Engineer: A tryptophan on a helix stands out at this site on the RNase H type-1 domain of Schizosaccharomyces pombe ribonuclease H.

The target sequence is: CSDRQVVYADGSSLRNGKKGAVAGCGVFFGNDDPRNISVPLAGEEQTNNRAELQAIILALENTSGDLTIRSDSNYSIKSLTTWLPKWKKNDFKTSNSQPVKNLDLINRASDLMSDRNVSLEYVKGHSTDYGNQQADMLARRGAS

The starting minibinder, of 94 residues, is: MEITDQDIEVLARFFADESPEAARRLRELAERVRRSDEGVTDADKAAIRRILRRAGFSDAEVARILAALDSGLLYQLADQGRPEARRRFLESLR

In silico complex, binder last:
């Protein structure tokens, strides 16, 4: 049995849903790990959901091999695991025929996962889980 | 159907403008579930249905709302930038 990498990804948004919203991405690999990531969310659309997806992308881009990503974003996990197959069958439209939002990031993450053994695991946000707390701090720092 | 505390928060955001009292109750329920080690129980699922029925939705309409949550539609519609789409979904229930 090989050691399986576990990383924590989190997105954070300041003034979410308001003018001037800014978001950040955090990826936590371990205490004092030089791979830890704290960056602002790139682009014009500064939403929490985009930051959560981008944090997962950063985790994928900065690792290789088998990987477990822990995230407190049910949106991101379901988007990449449960909902994407259905959206693909429906020409990337929701069941009420609206365009699926954030497809650029969803497709990017899916492509990065397609030839790797990647598990996405839910962890409660704002919980006592140390890794999630650290990823949250990194994301908030990235947004500031 | 597996429901998380974030699913309940999305319902609350979805209803914030259209049914503020329902949204308030859903946010309270989400917080209680977040503090619980048990996750979302059958009692919590019953509470969700009760909150939506109090907001004026029939059993059939509640079922459609929950299906839309499960399919990702409500996550797509809860975004601030889609108020007309939210209203259209609610009108389609009637």
């Amino acid at each position: 049995c090989s050691d399986r990498q576990v990383v924590y990804a989190d997105g954070s948004s300041l003034r979410n849903g308001k003018k001037g919203a800014v978001a950040g991405c955090g990826v936590f690999f371990g205490n004092d790990d030089p791979r830890n990531i704290s960056v602002p969310l790139a682009g014009e659309e500064q939403t929490n959901n985009r930051a959560e997806l981008q944090a997962i992308i950063l985790a994928l881009e900065n690792t290789s091999g088998d990987l477990t990503i822990r995230s407190d974003s049910n949106y991101s996990i379901k988007s990449l695991t449960t909902w994407l197959p259905k959206w693909k069958k429906n020409d990337f439209k929701t069941s009420n025929s609206q365009p699926v939002k954030n497809l650029d990031l969803i497709n990017r993450a899916s492509d990065l996962m397609s030839d790797r053994n990647v598990s996405l695991e839910y962890v409660k946000g704002h919980s006592t889980d140390y890794g999630n707390q650290q990823a949250d701090m990194l994301a908030r720092r990235g947004a500031s | 159907m597996e429901i998380t505390d974030q699913d309940i928060e999305v319902l609350a955001r979805f209803f914030a403008d259209e049914s503020p009292e329902a949204a308030r109750r859903l946010r309270e329920l989400a917080e209680r579930v977040r503090r619980s080690d048990e996750g979302v129980t059958d009692a919590d699922k019953a509470a969700i249905r009760r909150i939506l029925r109090r907001a004026g939705f029939s059993d059939a309409e509640v079922a459609r709302i929950l299906a839309a949550l499960d399919s990702g539609l409500l996550y797509q519609l809860a975004d601030q930038g889609r108020p007309e789409a939210r209203r259209r979904f609610l009108e389609s229930l009637r």

How do they meet?

Analyst: That tryptophan, target W83, lies against binder Y75 in helix 5, while binder helix 1 hydrogen-bonds around target N74. All structures and outcomes here are model predictions, so experiments might show different effects.

Engineer: Each trial builds on the best design so far, the parent. What comes of Q to K at position 76 with R to N at 88?

Analyst: Predicted binding is greatly reduced. In the parent, helix 5's Q76 rests against target T94, V100 and K101 and hydrogen-bonds to K101's backbone; binder R88 has no stable contact. Lysine beside K101 might be repelled, but the variant cannot be placed reliably.

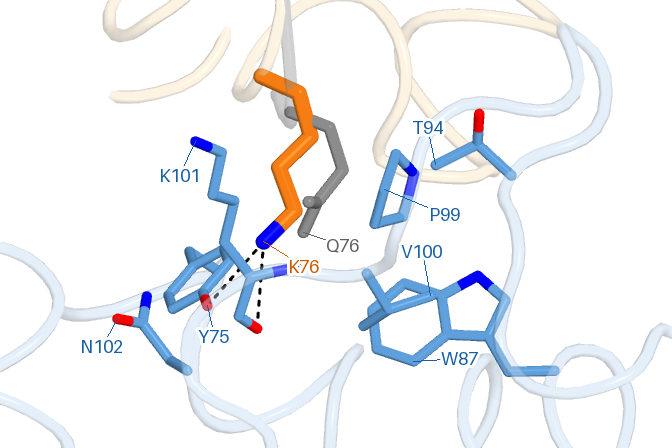
Q to K at 76 near target T94, V100 and K101, with the old side chain gray, the new orange and target residues blue. In every panel, a dashed line is a polar contact in that particular model; a bond that most other predictions lack is treated as absent in the text.

Engineer: And L to W at position 69 with D to E at 70?

Analyst: Predicted binding is essentially unchanged, so the parent stays. Both helix 4 positions meet target W83 as before: 69 grazes it, and 70 hydrogen-bonds through its backbone.

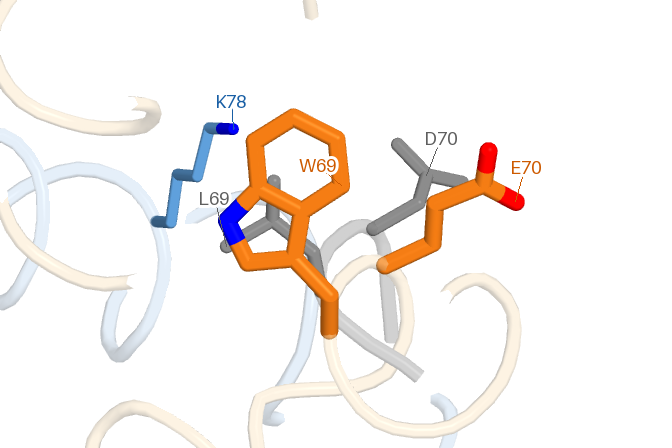
L to W at 69 and D to E at 70, with target K78.

Engineer: What about T to V at position 4 and L to F at 26?

Analyst: The modelled interface improves, and both carry forward. Loop residue 4 goes from brushing target N74 and Y122 to sitting against them, plausibly because a methyl suits that surface better than a hydroxyl. Position 26, in helix 2, makes no lasting contact.

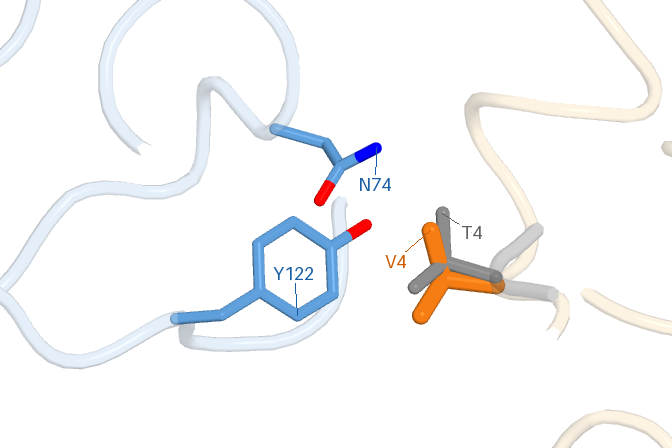
T to V at 4, with target N74 and Y122.

Engineer: V to L at position 4, with V to W at 33?

Analyst: That pair underperforms badly in silico. Leucine keeps valine's partners, and the helix 2 tryptophan leans on target K124, but binder R34 loses its contacts with target K124 and H126. Either larger residue may disturb the fit.

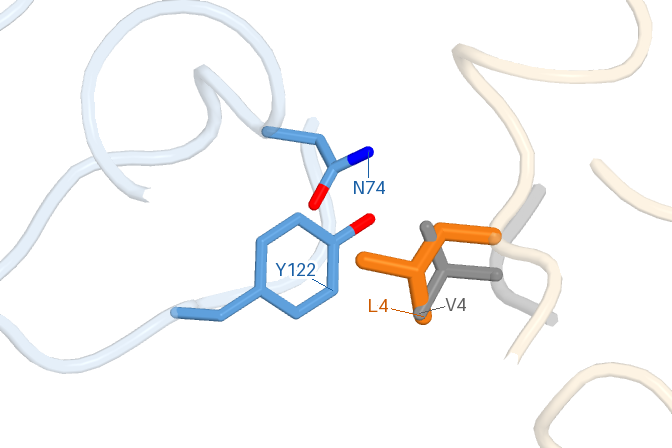
V to L at 4, with target N74 and Y122.

Engineer: How do S to D at position 36 and Q to H at 76 fare?

Analyst: Predicted affinity is lower. Loop residue 36 keeps its backbone bond to target K124. Histidine touches target Q98 and K101 but lacks glutamine's bond to the K101 backbone, suggesting that a flexible amide fits better.

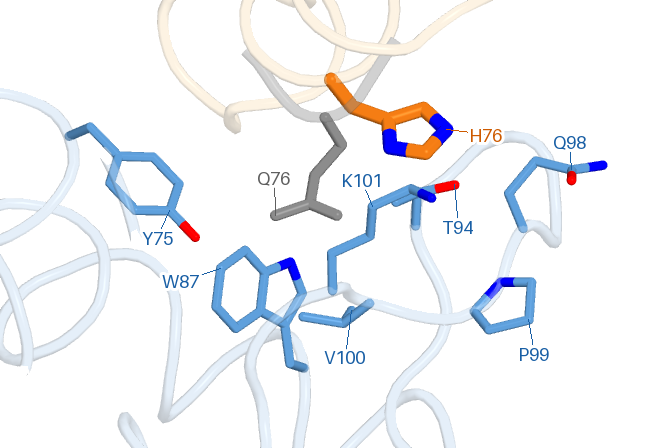
Q to H at 76, with target Q98, V100 and K101.

Engineer: Q to S at position 6, plus R to N at 82?

Analyst: The result is about level by the score, and neither is kept. Serine still touches target N74 but drops glutamine's backbone-directed hydrogen bonds. Loop residue 82 gives up a bond to target P99 while escaping the like charge of target K101, so the effects may cancel.

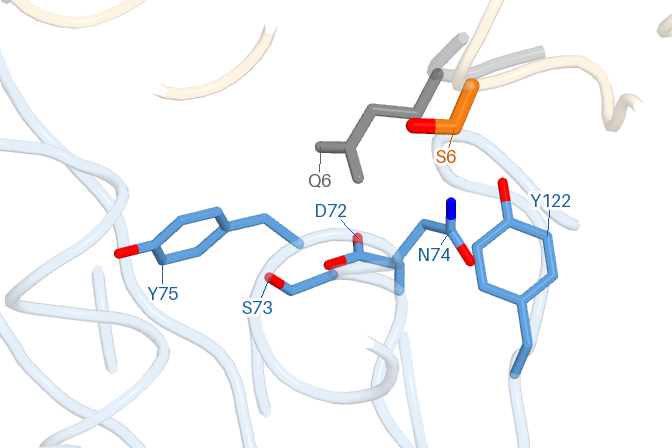
Q to S at 6, with target S73, N74 and Y75.

Engineer: What of A to E at position 16 and S to D at 71?

Analyst: This design outperforms the parent in silico and replaces it. In helix 4, serine only skimmed target W83; aspartate lies against target T94 and hydrogen-bonds to target S95's side chain and backbone, while its own backbone bonds to target W87. A carboxylate probably suits those S95 donors, though an effect from binder E16, away from the interface, cannot be excluded.

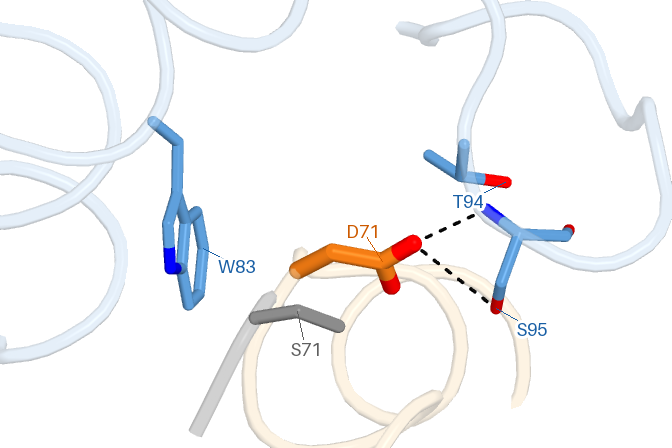
S to D at 71, with target W83, T94 and S95.

Engineer: Then D to E at position 71 with L to Q at 73?

Analyst: The modelled interface deteriorates. Glutamate retains the bonds to target S95 but loses T94 and W87. In helix 5, glutamine trades leucine's packing against target T94 and Q98 for a bond to N96. Lost packing at either position may be the cost.

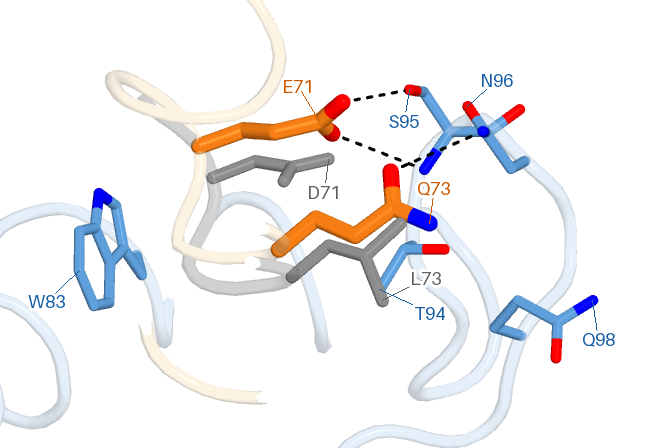
D to E at 71 and L to Q at 73, with target T94, S95 and N96.

Engineer: D to L at position 5, together with R to Q at 34?

Analyst: Predicted binding is reduced. Leucine in helix 1 cannot make aspartate's hydrogen bonds to target Y122 and G125, a likely penalty. Glutamine preserves the backbone bond to target K124 and adds one to H126.

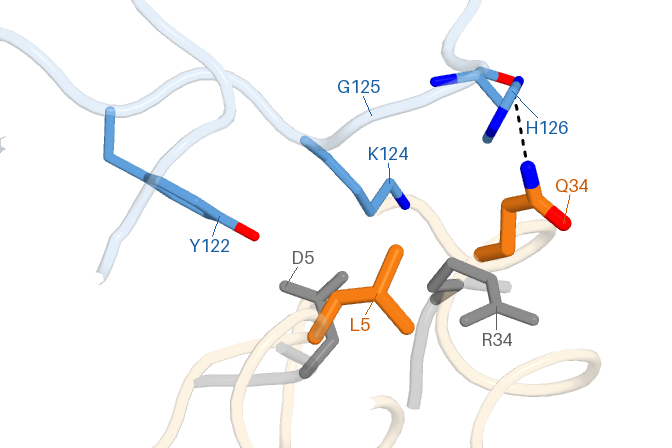
D to L at 5 and R to Q at 34, with target Y122, K124, G125 and H126.

Engineer: And V to T at position 4 with Q to E at 6?

Analyst: It is far inferior by the score. Threonine loses most of valine's packing. Glutamate, lacking the amide's donor group, keeps a bond to target N74's backbone but not to those of target D72 and Y75. Binder D5 and D7 lose hydrogen bonds too, so the whole patch seems to loosen.

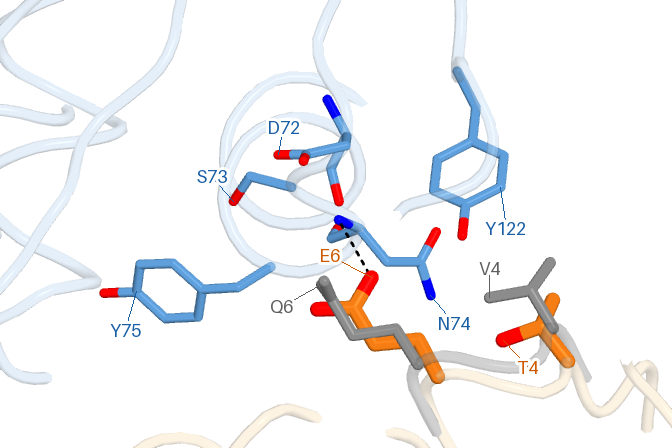
V to T at 4 and Q to E at 6, with target D72, N74 and Y122.

Engineer: What happens with I to L at position 3 and E to R at 91?

Analyst: Predicted affinity is slightly higher, and both are kept. Neither loop position 3 nor helix 6 position 91 engages the target consistently, and some contacts vanish elsewhere, leaving the gain unexplained.

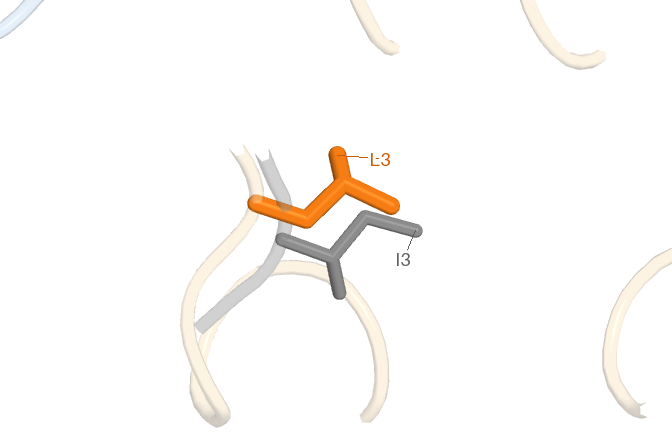
I to L at 3, with no target residue near enough to draw.

Engineer: Q to P at position 80 and R to M at 82?

Analyst: Predicted binding hardly moves, so the parent stands. In this loop, proline loses faint contact with target G17 and K101, while methionine begins to graze target Q98 and K101.

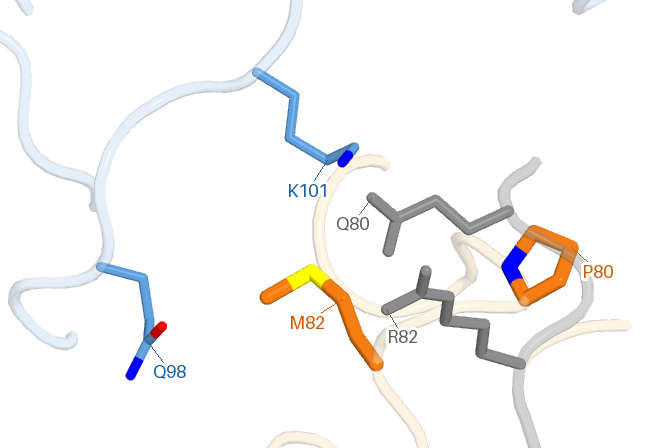
Q to P at 80 and R to M at 82, with target Q98 and K101.

Engineer: How about F to M at position 14 with R to M at 82?

Analyst: This one is superior by the score and becomes the parent. Position 14, in helix 1, has no persistent target contact, and binder M82 merely brushes target G17. Binder D5 and R34 regain contact with target G125, so the benefit may be indirect; neither change is isolated.

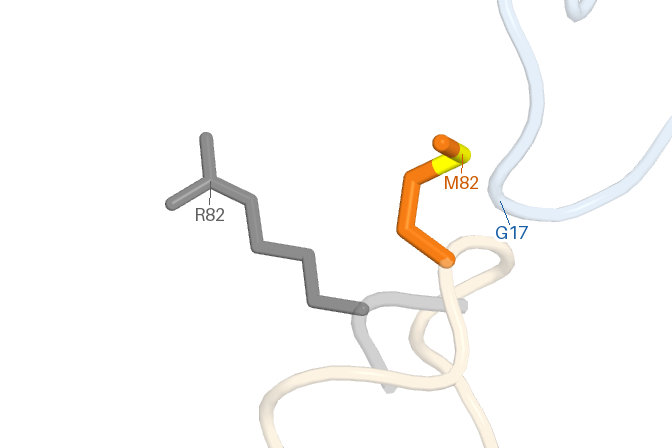
R to M at 82, with target G17.

Engineer: F to L at position 26, with M to Q at 82?

Analyst: The design performs much like its parent in silico and is not kept. Position 26 stays off the interface, and 82 loses its light touch on target G17, apparently at little cost.

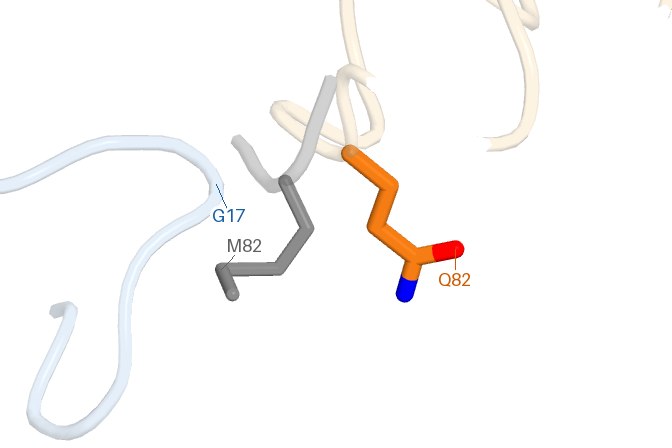
M to Q at 82, with target G17.

Engineer: What about R to Q at position 34 and G to Q at 81?

Analyst: Predicted affinity is about the same, and the parent remains. Residue 34 bonds to target K124 through its backbone, which may be why glutamine can substitute. Loop residue 81 exchanges a bond with target G17 for one with K18's backbone, plus nearby packing.

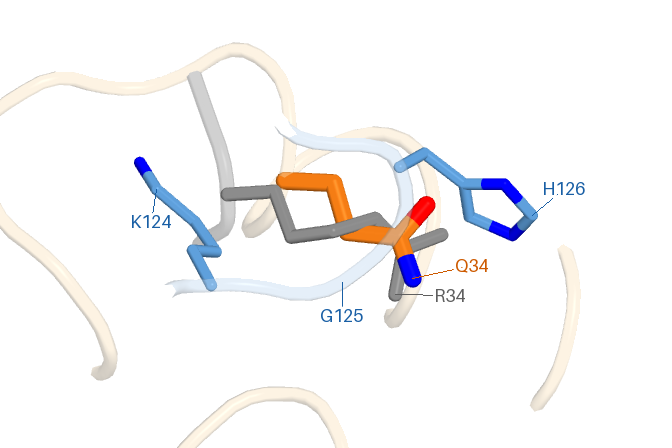
R to Q at 34, with target K124, G125 and H126.

Engineer: And D to T at position 7 with Y to S at 75?

Analyst: The modelled interface deteriorates sharply. Both positions lose hydrogen bonds to target N74. Serine still touches target W83 but seems too small to replace the ring's packing against target N74 and Y75. Either change could be responsible.

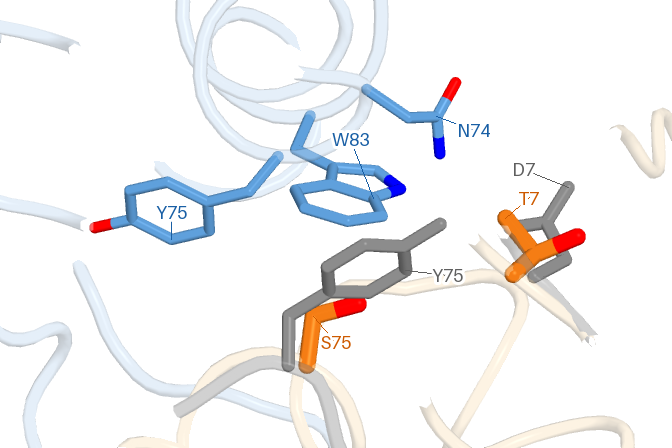
D to T at 7 and Y to S at 75, with target N74, Y75 and W83.

Engineer: Which design is best overall?

Analyst: The one carrying L3, V4, M14, E16, F26, D71, M82 and R91. Its predicted binding is greatly improved over the start, with a confidently modelled interface.

Its sequence is: MELVDQDIEVLARMFEDESPEAARRFRELAERVRRSDEGVTDADKAAIRRILRRAGFSDAEVARILAALDDGLLYQLADQGMPEARRRFLRSLR

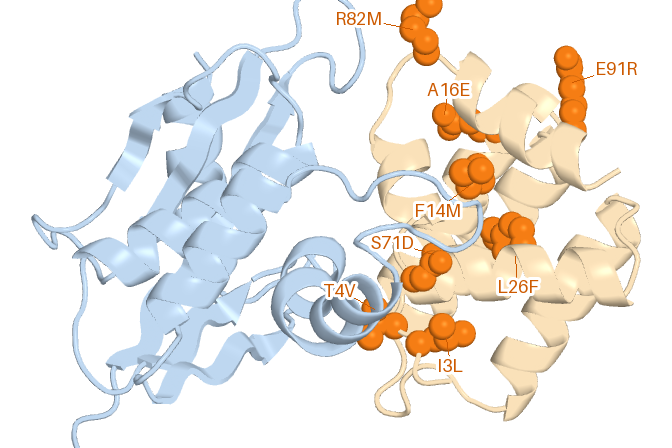
The final complex, with the target pale blue, the binder pale orange and side chains that differ from the start as orange spheres.

Engineer: So what does this target want from a binder?

Analyst: Around target N74 and Y122, the predictions favor a compact nonpolar residue at binder position 4, hydrogen-bonding aspartates at 5 and 7, a neutral polar residue at 6, and a tyrosine at 75 that also reaches target W83. Along the target loop from T94 to K101, they favor a short carboxylate at binder position 71, leucine at 73 and glutamine at 76. Binder positions 34 and 70 hydrogen-bond through their backbones and appear more tolerant.

Because the changes come in pairs, the cautions are inferences: avoid added bulk at 4 and 33, leucine at 5, glutamate at 6 or 71, a polar residue at 73, a small one at 75, and lysine or histidine at 76.